An exposed phenylalanine juts from a helix of the target, a phosphotransferase from Veillonella, in a site where nonpolar side chains mix with polar ones. A 75-residue minibinder lays two helices across this surface.

Target sequence: MYILDIIQSVFNLKNNDIKLIPLKQGMTNNSFIFSINNERYIIRVPGLNTEKIINREQEFDVYQAIKGEEFIEPIIYIDKEKGYKISKFIENSHTVNPQDWNEISACLKRLRDFHNQLHRVEHCFDVFEHINYYESLMPNASIYEDYAETKKNIESLKPIIENLVKDWTLCHIDAVYDNFLVTEEQDVYLIDFEYAAMQDPDLDVAMFIVYSLFDRNEIDRIIDIYFEHQVTPLKRYKIYSYIAMAGLLWSNWCEAKQDETLLNSSYAKQQYNYAKNFYQIVFDEARNLSEFGELVNSYA

Starting binder: GEAEVEALIVQIIQLLQLLEALLTAIQAIEANGGDEELKEELKKQYREAYEEFKKVVDEYDEAHAEDKEEEARKQ

A model of the two together, with the target as the first chain:
């Protein structure tokens, strides 16, 4: 088996007694656990036709840039062209419970710490370009009757976003709670840098939000925690704009995947609703920005 | 219309970022001591930007109200 040949080469082994135990089998990746000398590892095997969605050279470049970063998955091997990846298994860990605000806070701290490392790569993530790309992968017109209006509304956010200050750094782009692991020692690991690229780190906060946290109050709480309660109204407004954009981005991704279970899920509908609802919030609540300006005037 | 409201939002954002930058610069001079003439020039620019900000906010409020009335008539 080609997978076993990779493992033999990486670990300098001369036999094929390695047992592969399925861990995760999905549309984009298949993962297997194996053991060498009582240490557990994961090999990730890219699914068929994933090159249309995942840039494996970009992923390789990202892992080279963050090599040596503490609290990421420990990479043993990664293949630039075909995307095979071997990492050390993170023992005694669990995925984040989205109902546990202590774990949510730990994720947001880890994400903030990652952004503050200021890593750089030669790859950028353009949200509007990806919205259009995922739309082009849809075999039919959108299942949403008002798609053309929603897309026009989201595109109108482009001038607003372009005029907001951004401090671009390496971002995860898919920093959802499933991509954080909490150990018994309370260390929080960030994993799966398949989408990672240069972007505004505030976009990663929106990406965390749209996956799991639906309620307006919970969204505002997450923003407050990420910024250590130092968020300005302008930053909050920017993140609302990003939530709307992310909603359409991932809604189009869902339609492009053509997975009937995914398309019928509450997740897919929630992404589309974020696009509509947060566009309306951005359009209607710009008045809140004027109230901030009045408070700032107290120093003049 | 809708395009007018969006353009006014952009102007509000630009003015708020200018106000924040000017305030930051003024506060840095106050904290570290320094060029009093520069500080007073920055304060003048701050007041001018703030007056423009108020004008743009008033225009946004009017345009937004008109846009909402137009949307309601289409229902």
């Amino acid at each position: 088996m080609y997978i076993l040949d990779i493992i033999q080469s990486v670990f300098n082994l001369k036999n094929n007694d390695i047992k592969l135990i399925p861990l995760k089998q999905g549309m984009t990746n298949n993962s297997f656990i194996f053991s060498i000398n009582n240490e557990r590892y994961i090999i990730r095997v890219p699914g068929l036709n994933t090159e249309k969605i995942i840039n494996r050279e970009q992923e390789f470049d990202v892992y080279q840039a963050i090599k040596g970063e503490e609290f990421i998955e420990p990479i043993i091997y990664i293949d630039k062209e075909k995307g095979y990846k071997i990492s050390k298994f993170i023992e005694n860990s669990h995925t984040v419970n989205p109902q546990d605000w202590n774990e949510i806070s730990a994720c947001l701290k880890r994400l903030r710490d990652f952004h503050n490392q200021l890593h750089r790569v030669e790859h950028c993530f353009d949200v509007f370009e990806h919205i259009n790309y995922y739309e082009s992968l849809m075999p039919n017109a959108s299942i949403y009757e008002d798609y053309a209006e929603t897309k026009k509304n989201i595109e109108s956010l482009k001038p607003i976003i372009e005029n907001l200050v951004k401090d671009w750094t390496l971002c995860h782009i898919d920093a959802v709670y499933d991509n954080f692991l909490v150990t018994e020692e309370q260390d929080v690991y960030l994993i799966d840098f398949e989408y990672a690229a240069m972007q505004d780190p505030d976009l990663d906060v929106a990406m965390f939000i749209v996956y799991s946290l639906f309620d307006r109050n919970e969204i505002d709480r997450i923003i407050d925690i990420y910024f250590e309660h130092q968020v300005t109204p302008l930053k909050r407004y920017k993140i609302y704009s990003y939530i709307a954009m992310a909603g359409l981005l991932w809604s189009n991704w869902c339609e492009a995947k053509q997975d009937e279970t995914l398309l019928n899920s509450s997740y897919a509908k929630q992404q589309y609703n974020y696009a509509k609802n947060f566009y309306q919030i951005v359009f209607d609540e710009a008045r809140n920005l004027s109230e901030f300006g009045e408070l700032v005037n107290s120093y003049a | 219309g809708e395009a007018e409201v969006e353009a006014l939002i952009v102007q509000i954002i630009q003015l708020l970022q200018l106000l924040e930058a000017l305030l930051t610069a003024i506060q840095a001079i106050e904290a570290n001591g320094g060029d009093e003439e520069l500080k007073e020039e920055l304060k003048k620019q701050y007041r001018e930007a703030y007056e423009e900000f108020k004008k743009v906010v008033d225009e946004y409020d009017e345009a937004h109200a008109e846009d909402k009335e137009e949307e309601a008539r289409k229902q």

Nothing here comes from experiment: all structures and effects on binding are computed predictions. The phenylalanine is Phe283, and like every target residue discussed, it is numbered above 150; lower numbers belong to the binder. Each step is compared with the current lead, initially the starting binder.

## Step 1: positions 50 and 64

What follows from histidine in place of Tyr50 and arginine in place of His64, both on the binder's second helix?

The pair is predicted to be tolerated, leaving the current lead unchanged. His50 rests against Asn297 as tyrosine does. Arg64 trades histidine's hydrogen bond and packing with Asp284 for a salt bridge, and Glu2 gains a salt bridge to Lys152, without net benefit.

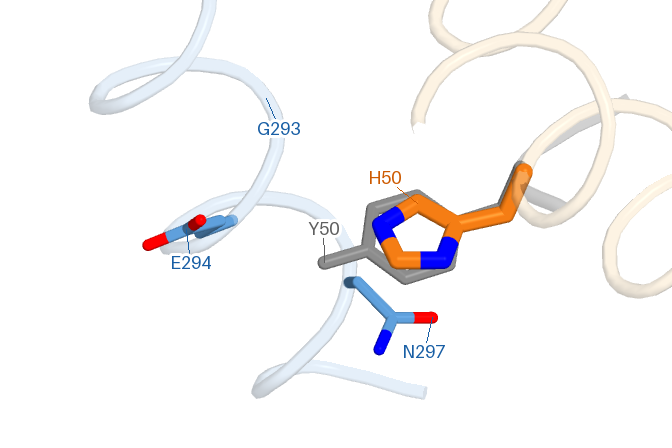
Histidine (orange) in place of Tyr50 (gray), with target residues Gly293, Glu294 and Asn297 in blue. In every panel, a dashed line is a polar contact in that particular model; only those that persist from model to model count as bonds in the text.

## Step 2: position 2

How does glutamine fare in place of Glu2, at the start of the first helix?

It is predicted to be strongly advantageous and joins the current lead. Glutamate only grazes Asn153, Tyr279 and Phe283. Glutamine hydrogen-bonds to Asn153 and Tyr279 and lies against Phe283, although Val10 loses touch with Asn163. A neutral amide, able both to donate and to accept hydrogen bonds, probably suits these uncharged partners better than a carboxylate.

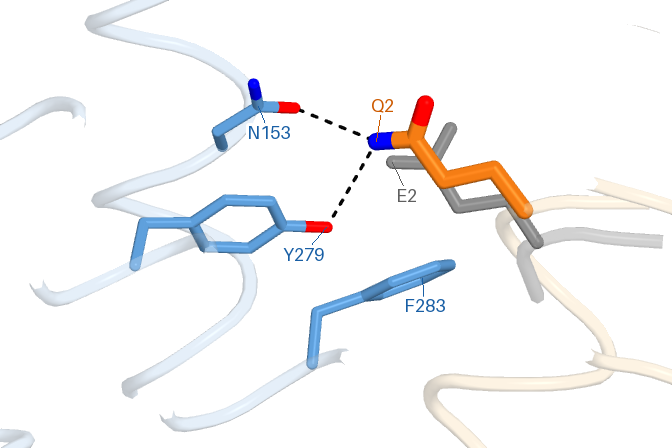
Glutamine in place of Glu2, with target Asn153, Tyr279 and Phe283.

## Step 3: position 46

What happens with phenylalanine in place of Tyr46, on the second helix?

This substitution is predicted to be severely damaging and is dropped. Tyrosine sits against Asn297, whereas phenylalanine meets Phe292, Leu295, Val296 and Tyr299. Tyr50 picks up Phe292, but Glu6 loses its packing against Ser156, Ile12 against Leu289 and Val57 against Ser290. Without its hydroxyl, the ring may settle among nonpolar neighbors and pull the binder out of register.

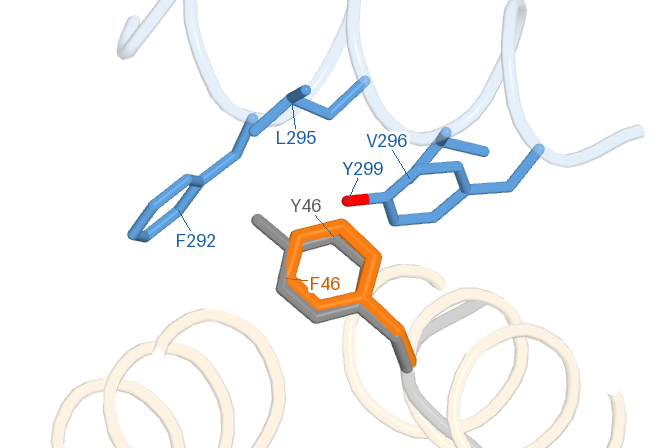
Phenylalanine in place of Tyr46, the old binder overlaid on the new pose, with target Phe292, Leu295, Val296 and Tyr299.

## Step 4: position 46

And what of asparagine in place of Tyr46?

Asparagine is predicted to be advantageous and is carried forward. A hydrogen bond to Asn297 replaces the ring's packing there, while Leu23 gains contact with Ala300 and Tyr50 with Glu294. The order of preference, asparagine over tyrosine over phenylalanine, suggests that polarity matters more here than nonpolar bulk.

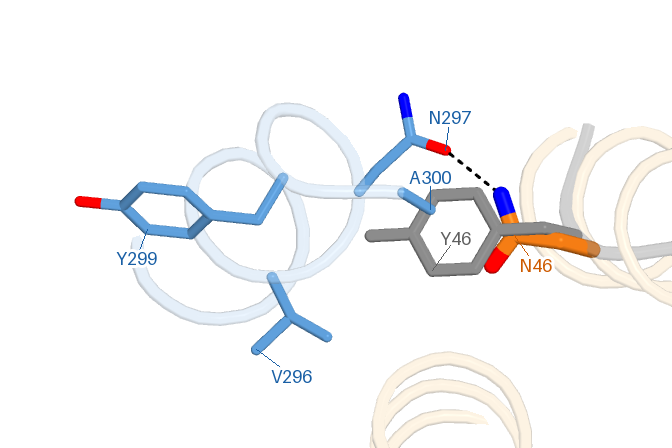
Asparagine in place of Tyr46, with target Val296, Asn297, Tyr299 and Ala300.

## Step 5: positions 6 and 67

What comes of valine in place of Glu6, on the first helix, together with phenylalanine in place of Asp67, on the second?

The combination is predicted to be advantageous, so both enter the current lead. Position 6 gives up hydrogen bonds to Ser156 and Tyr279, keeps Phe283 and gains Ile160. Position 67 touches Phe283 before and after. Elsewhere, Gln2 and Ile9 lose Phe283, and Ile13 loses Ile160. Nonpolar groups plausibly flank the target's ring better than carboxylates, which are costly to shield from water, but neither substitution can be credited alone.

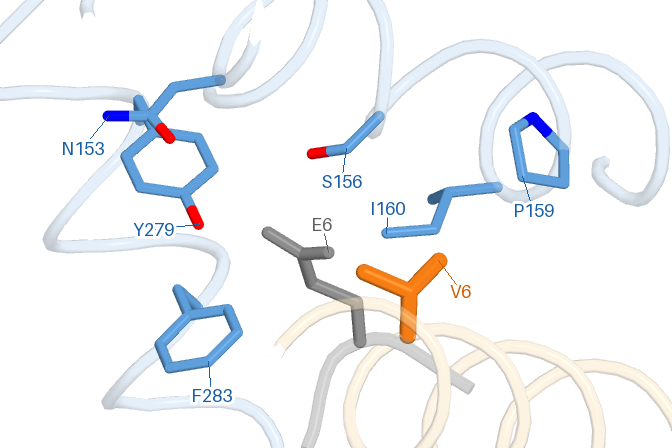
Valine in place of Glu6, with target residues including Ser156, Ile160, Tyr279 and Phe283.

## Step 6: positions 13 and 57

How does the binder respond to leucine in place of Ile13 and tryptophan in place of Val57, one on each helix?

Together they are predicted to be damaging, and neither is kept. Leu13 adds Ile160 to the existing contacts with Leu164 and Tyr237. Trp57 spreads beyond Ser290 to Ala286, Arg287 and Leu289. Meanwhile Ile12 loses Leu289, and Tyr60 loses its hydrogen bond to the Asp284 backbone. The large indole may crowd its neighbors, though leucine could also be responsible.

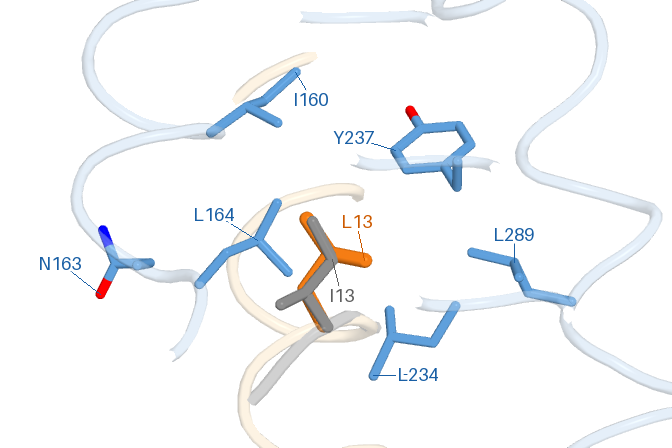
Leucine in place of Ile13, with target residues including Ile160, Leu164 and Tyr237.

## Step 7: position 68

What is the effect of tyrosine in place of Lys68, late in the second helix?

Tyrosine is predicted to be tolerated, and the current lead keeps lysine. The salt bridge to Asp284 gives way to hydrogen bonds with Gln280 and Asp284, plus packing against Phe283 and Asp284. The two arrangements appear to be worth about the same.

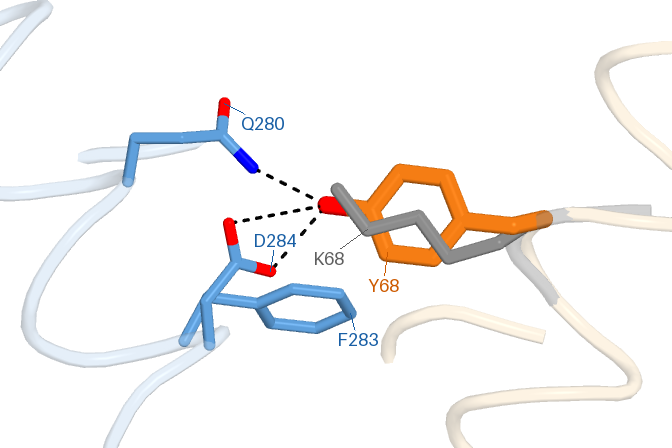
Tyrosine in place of Lys68, with target Gln280, Phe283 and Asp284.

## Step 8: position 64

One helical turn earlier, how does leucine do in place of His64?

It is predicted to be tolerated but is not adopted. Leucine preserves the packing against Phe283 and Asp284 while losing the hydrogen bond to the latter. Gln2 and Ile9 regain Phe283, and Tyr60 adds a hydrogen bond to the Ala286 backbone. Histidine's own hydrogen bond therefore seems dispensable.

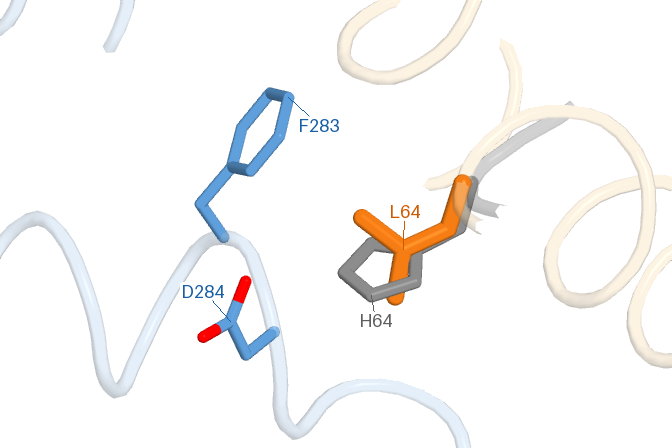
Leucine in place of His64, with target Phe283 and Asp284.

## Step 9: positions 2 and 16

What results from serine in place of Gln2 and isoleucine in place of Leu16, both on the first helix?

These substitutions are predicted to be damaging and are set aside. Ser2 touches Phe283 but lacks the hydrogen bonds to Asn153 and Tyr279. Ile16 retains Leu289 and Phe292 but loses Leu234, which Ile13 picks up, and Asp61 stops packing against Arg287. Serine's short reach is a plausible cause, given step 2, but the two effects cannot be separated.

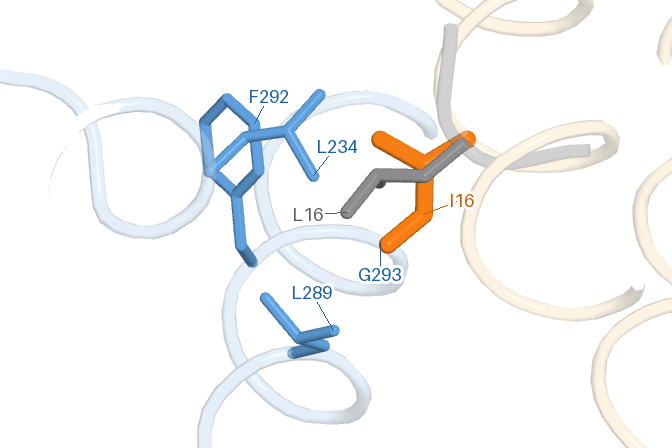
Isoleucine in place of Leu16, with target Leu234, Leu289, Phe292 and Gly293.

## Step 10: position 9

What does glycine do in place of Ile9, on the first helix?

Glycine is predicted to be severely damaging, so isoleucine stays. Ile9 fits among Ile160, Tyr237 and Ala286, whereas glycine makes no lasting target contact. Tyr60 also loses its hydrogen bond to the Asp284 backbone. Removing the side chain probably leaves a hydrophobic gap, and glycine's flexibility may weaken the helix.

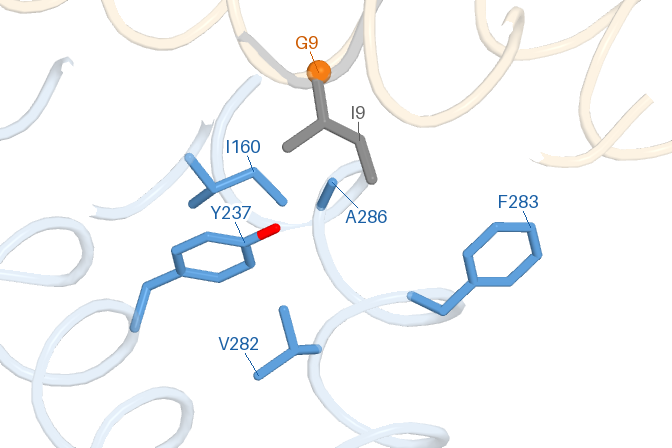
Glycine in place of Ile9, with target residues including Ile160, Tyr237 and Ala286.

## Step 11: positions 6 and 50

How do isoleucine in place of Val6 and phenylalanine in place of Tyr50 compare with the current lead?

They are predicted to be tolerated, with no gain to carry forward. Ile6 keeps Ile160 and Phe283 and also reaches Ser156. Phe50 lies against Glu294 and Asn297 just as tyrosine does, suggesting that this hydroxyl contributes little.

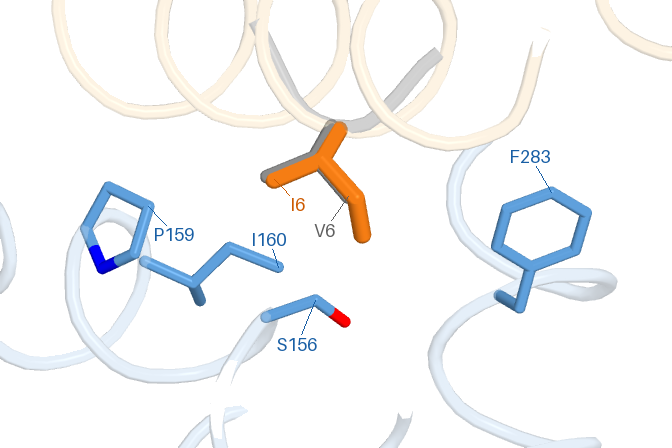
Isoleucine in place of Val6, with target Ser156, Pro159, Ile160 and Phe283.

## Step 12: position 43

What about histidine in place of Lys43, early in the second helix?

The substitution is predicted to be tolerated, and the current lead stands. Either side chain merely brushes Ala300, so this position probably lies too far toward the rim to matter much.

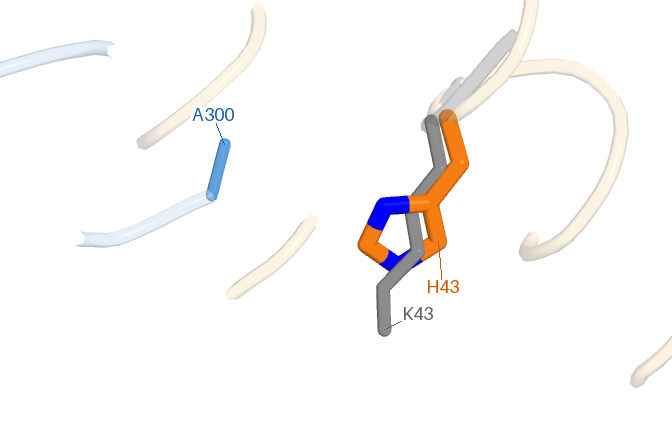
Histidine in place of Lys43, with target Ala300.

## Step 13: position 20

What follows from glutamine in place of Glu20, on the first helix?

The amide is predicted to be tolerated, though glutamate is retained. Both lean on Phe292, and glutamine also touches Val296. Unlike at position 2, the exchange creates no hydrogen bond to the target, which may explain the unchanged outcome.

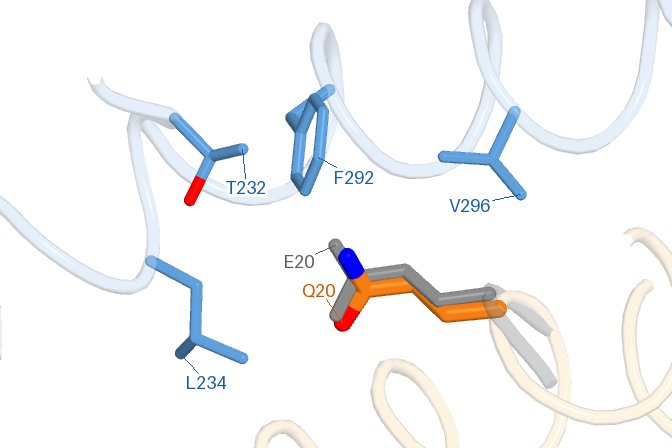
Glutamine in place of Glu20, with target Thr232, Leu234, Phe292 and Val296.

## Step 14: position 6

How does isoleucine in place of Val6 fare alone?

Alone, it is predicted to be tolerated, and valine remains. Isoleucine again adds Ser156 to the contacts with Ile160 and Phe283. Valine apparently covers this nonpolar patch well enough without the extra carbon.

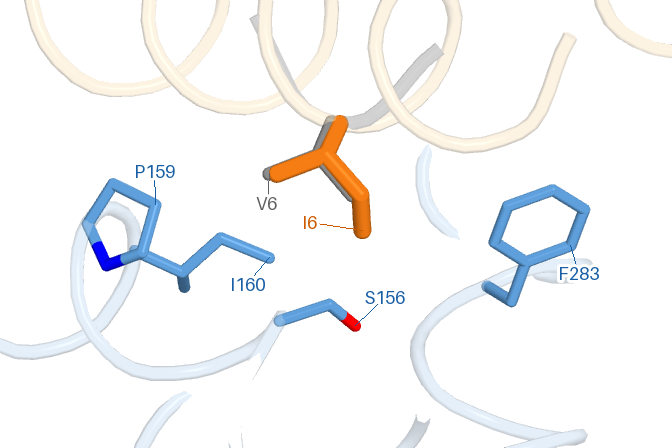
Isoleucine in place of Val6, with target Ser156, Pro159, Ile160 and Phe283.

## Step 15: position 60

What happens with phenylalanine in place of Tyr60, on the second helix?

Phenylalanine is predicted to be tolerated and does not displace the current lead. Hydrogen bonds to the backbone of Phe283 and Asp284 disappear, while the ring stays against Ala286 and Arg287. Those bonds may do little more than repay the cost of taking the hydroxyl out of water.

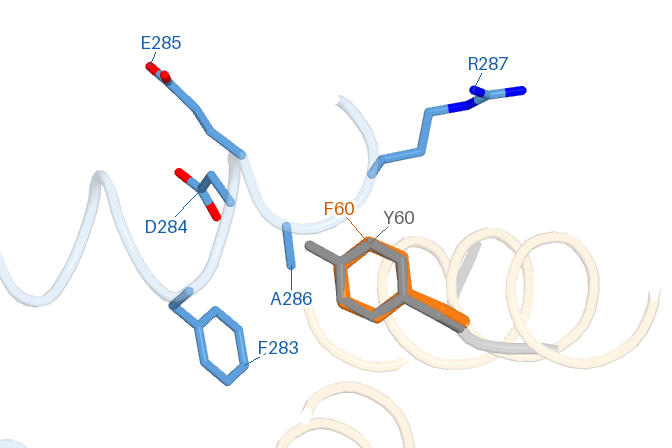
Phenylalanine in place of Tyr60, with target residues Phe283 through Arg287.

## The resulting design

The best design combines glutamine in place of Glu2, valine in place of Glu6, asparagine in place of Tyr46 and phenylalanine in place of Asp67. Relative to the start, the set is predicted to be strongly advantageous, and the interface is modelled with confidence.

Final binder: GQAEVVALIVQIIQLLQLLEALLTAIQAIEANGGDEELKEELKKQNREAYEEFKKVVDEYDEAHAEFKEEEARKQ

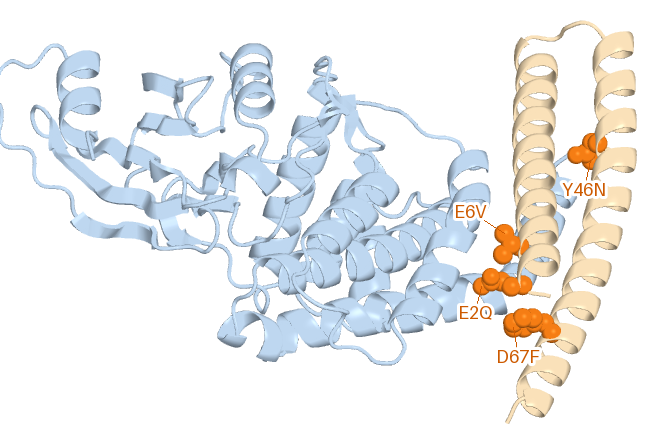
The whole final complex, with the target pale blue, the binder pale orange and side chains that differ from the start as orange spheres.

## What this target wants

The predictions favor a nonpolar stripe along the binder's first helix, with Ile9 filling the space among Ile160, Tyr237 and Ala286, and Ile12, Ile13 and Leu16 alongside. Around the target's Phe283, they prefer Val6 and Phe67, taken together, to acidic residues; isoleucine serves equally at position 6.

Toward the ends of the interface they favor neutral amides: Gln2 for Asn153 and Tyr279, and Asn46 for Asn297. Positions 20, 43, 50, 60, 64 and 68 accept the alternatives tried.

The clearest things to avoid are glycine at position 9, phenylalanine at 46 and glutamate at 2. Leu13 with Trp57, and Ser2 with Ile16, are disfavored as pairs. Overall, the predictions favor side chains that match their local partners while leaving the surrounding packing largely in place.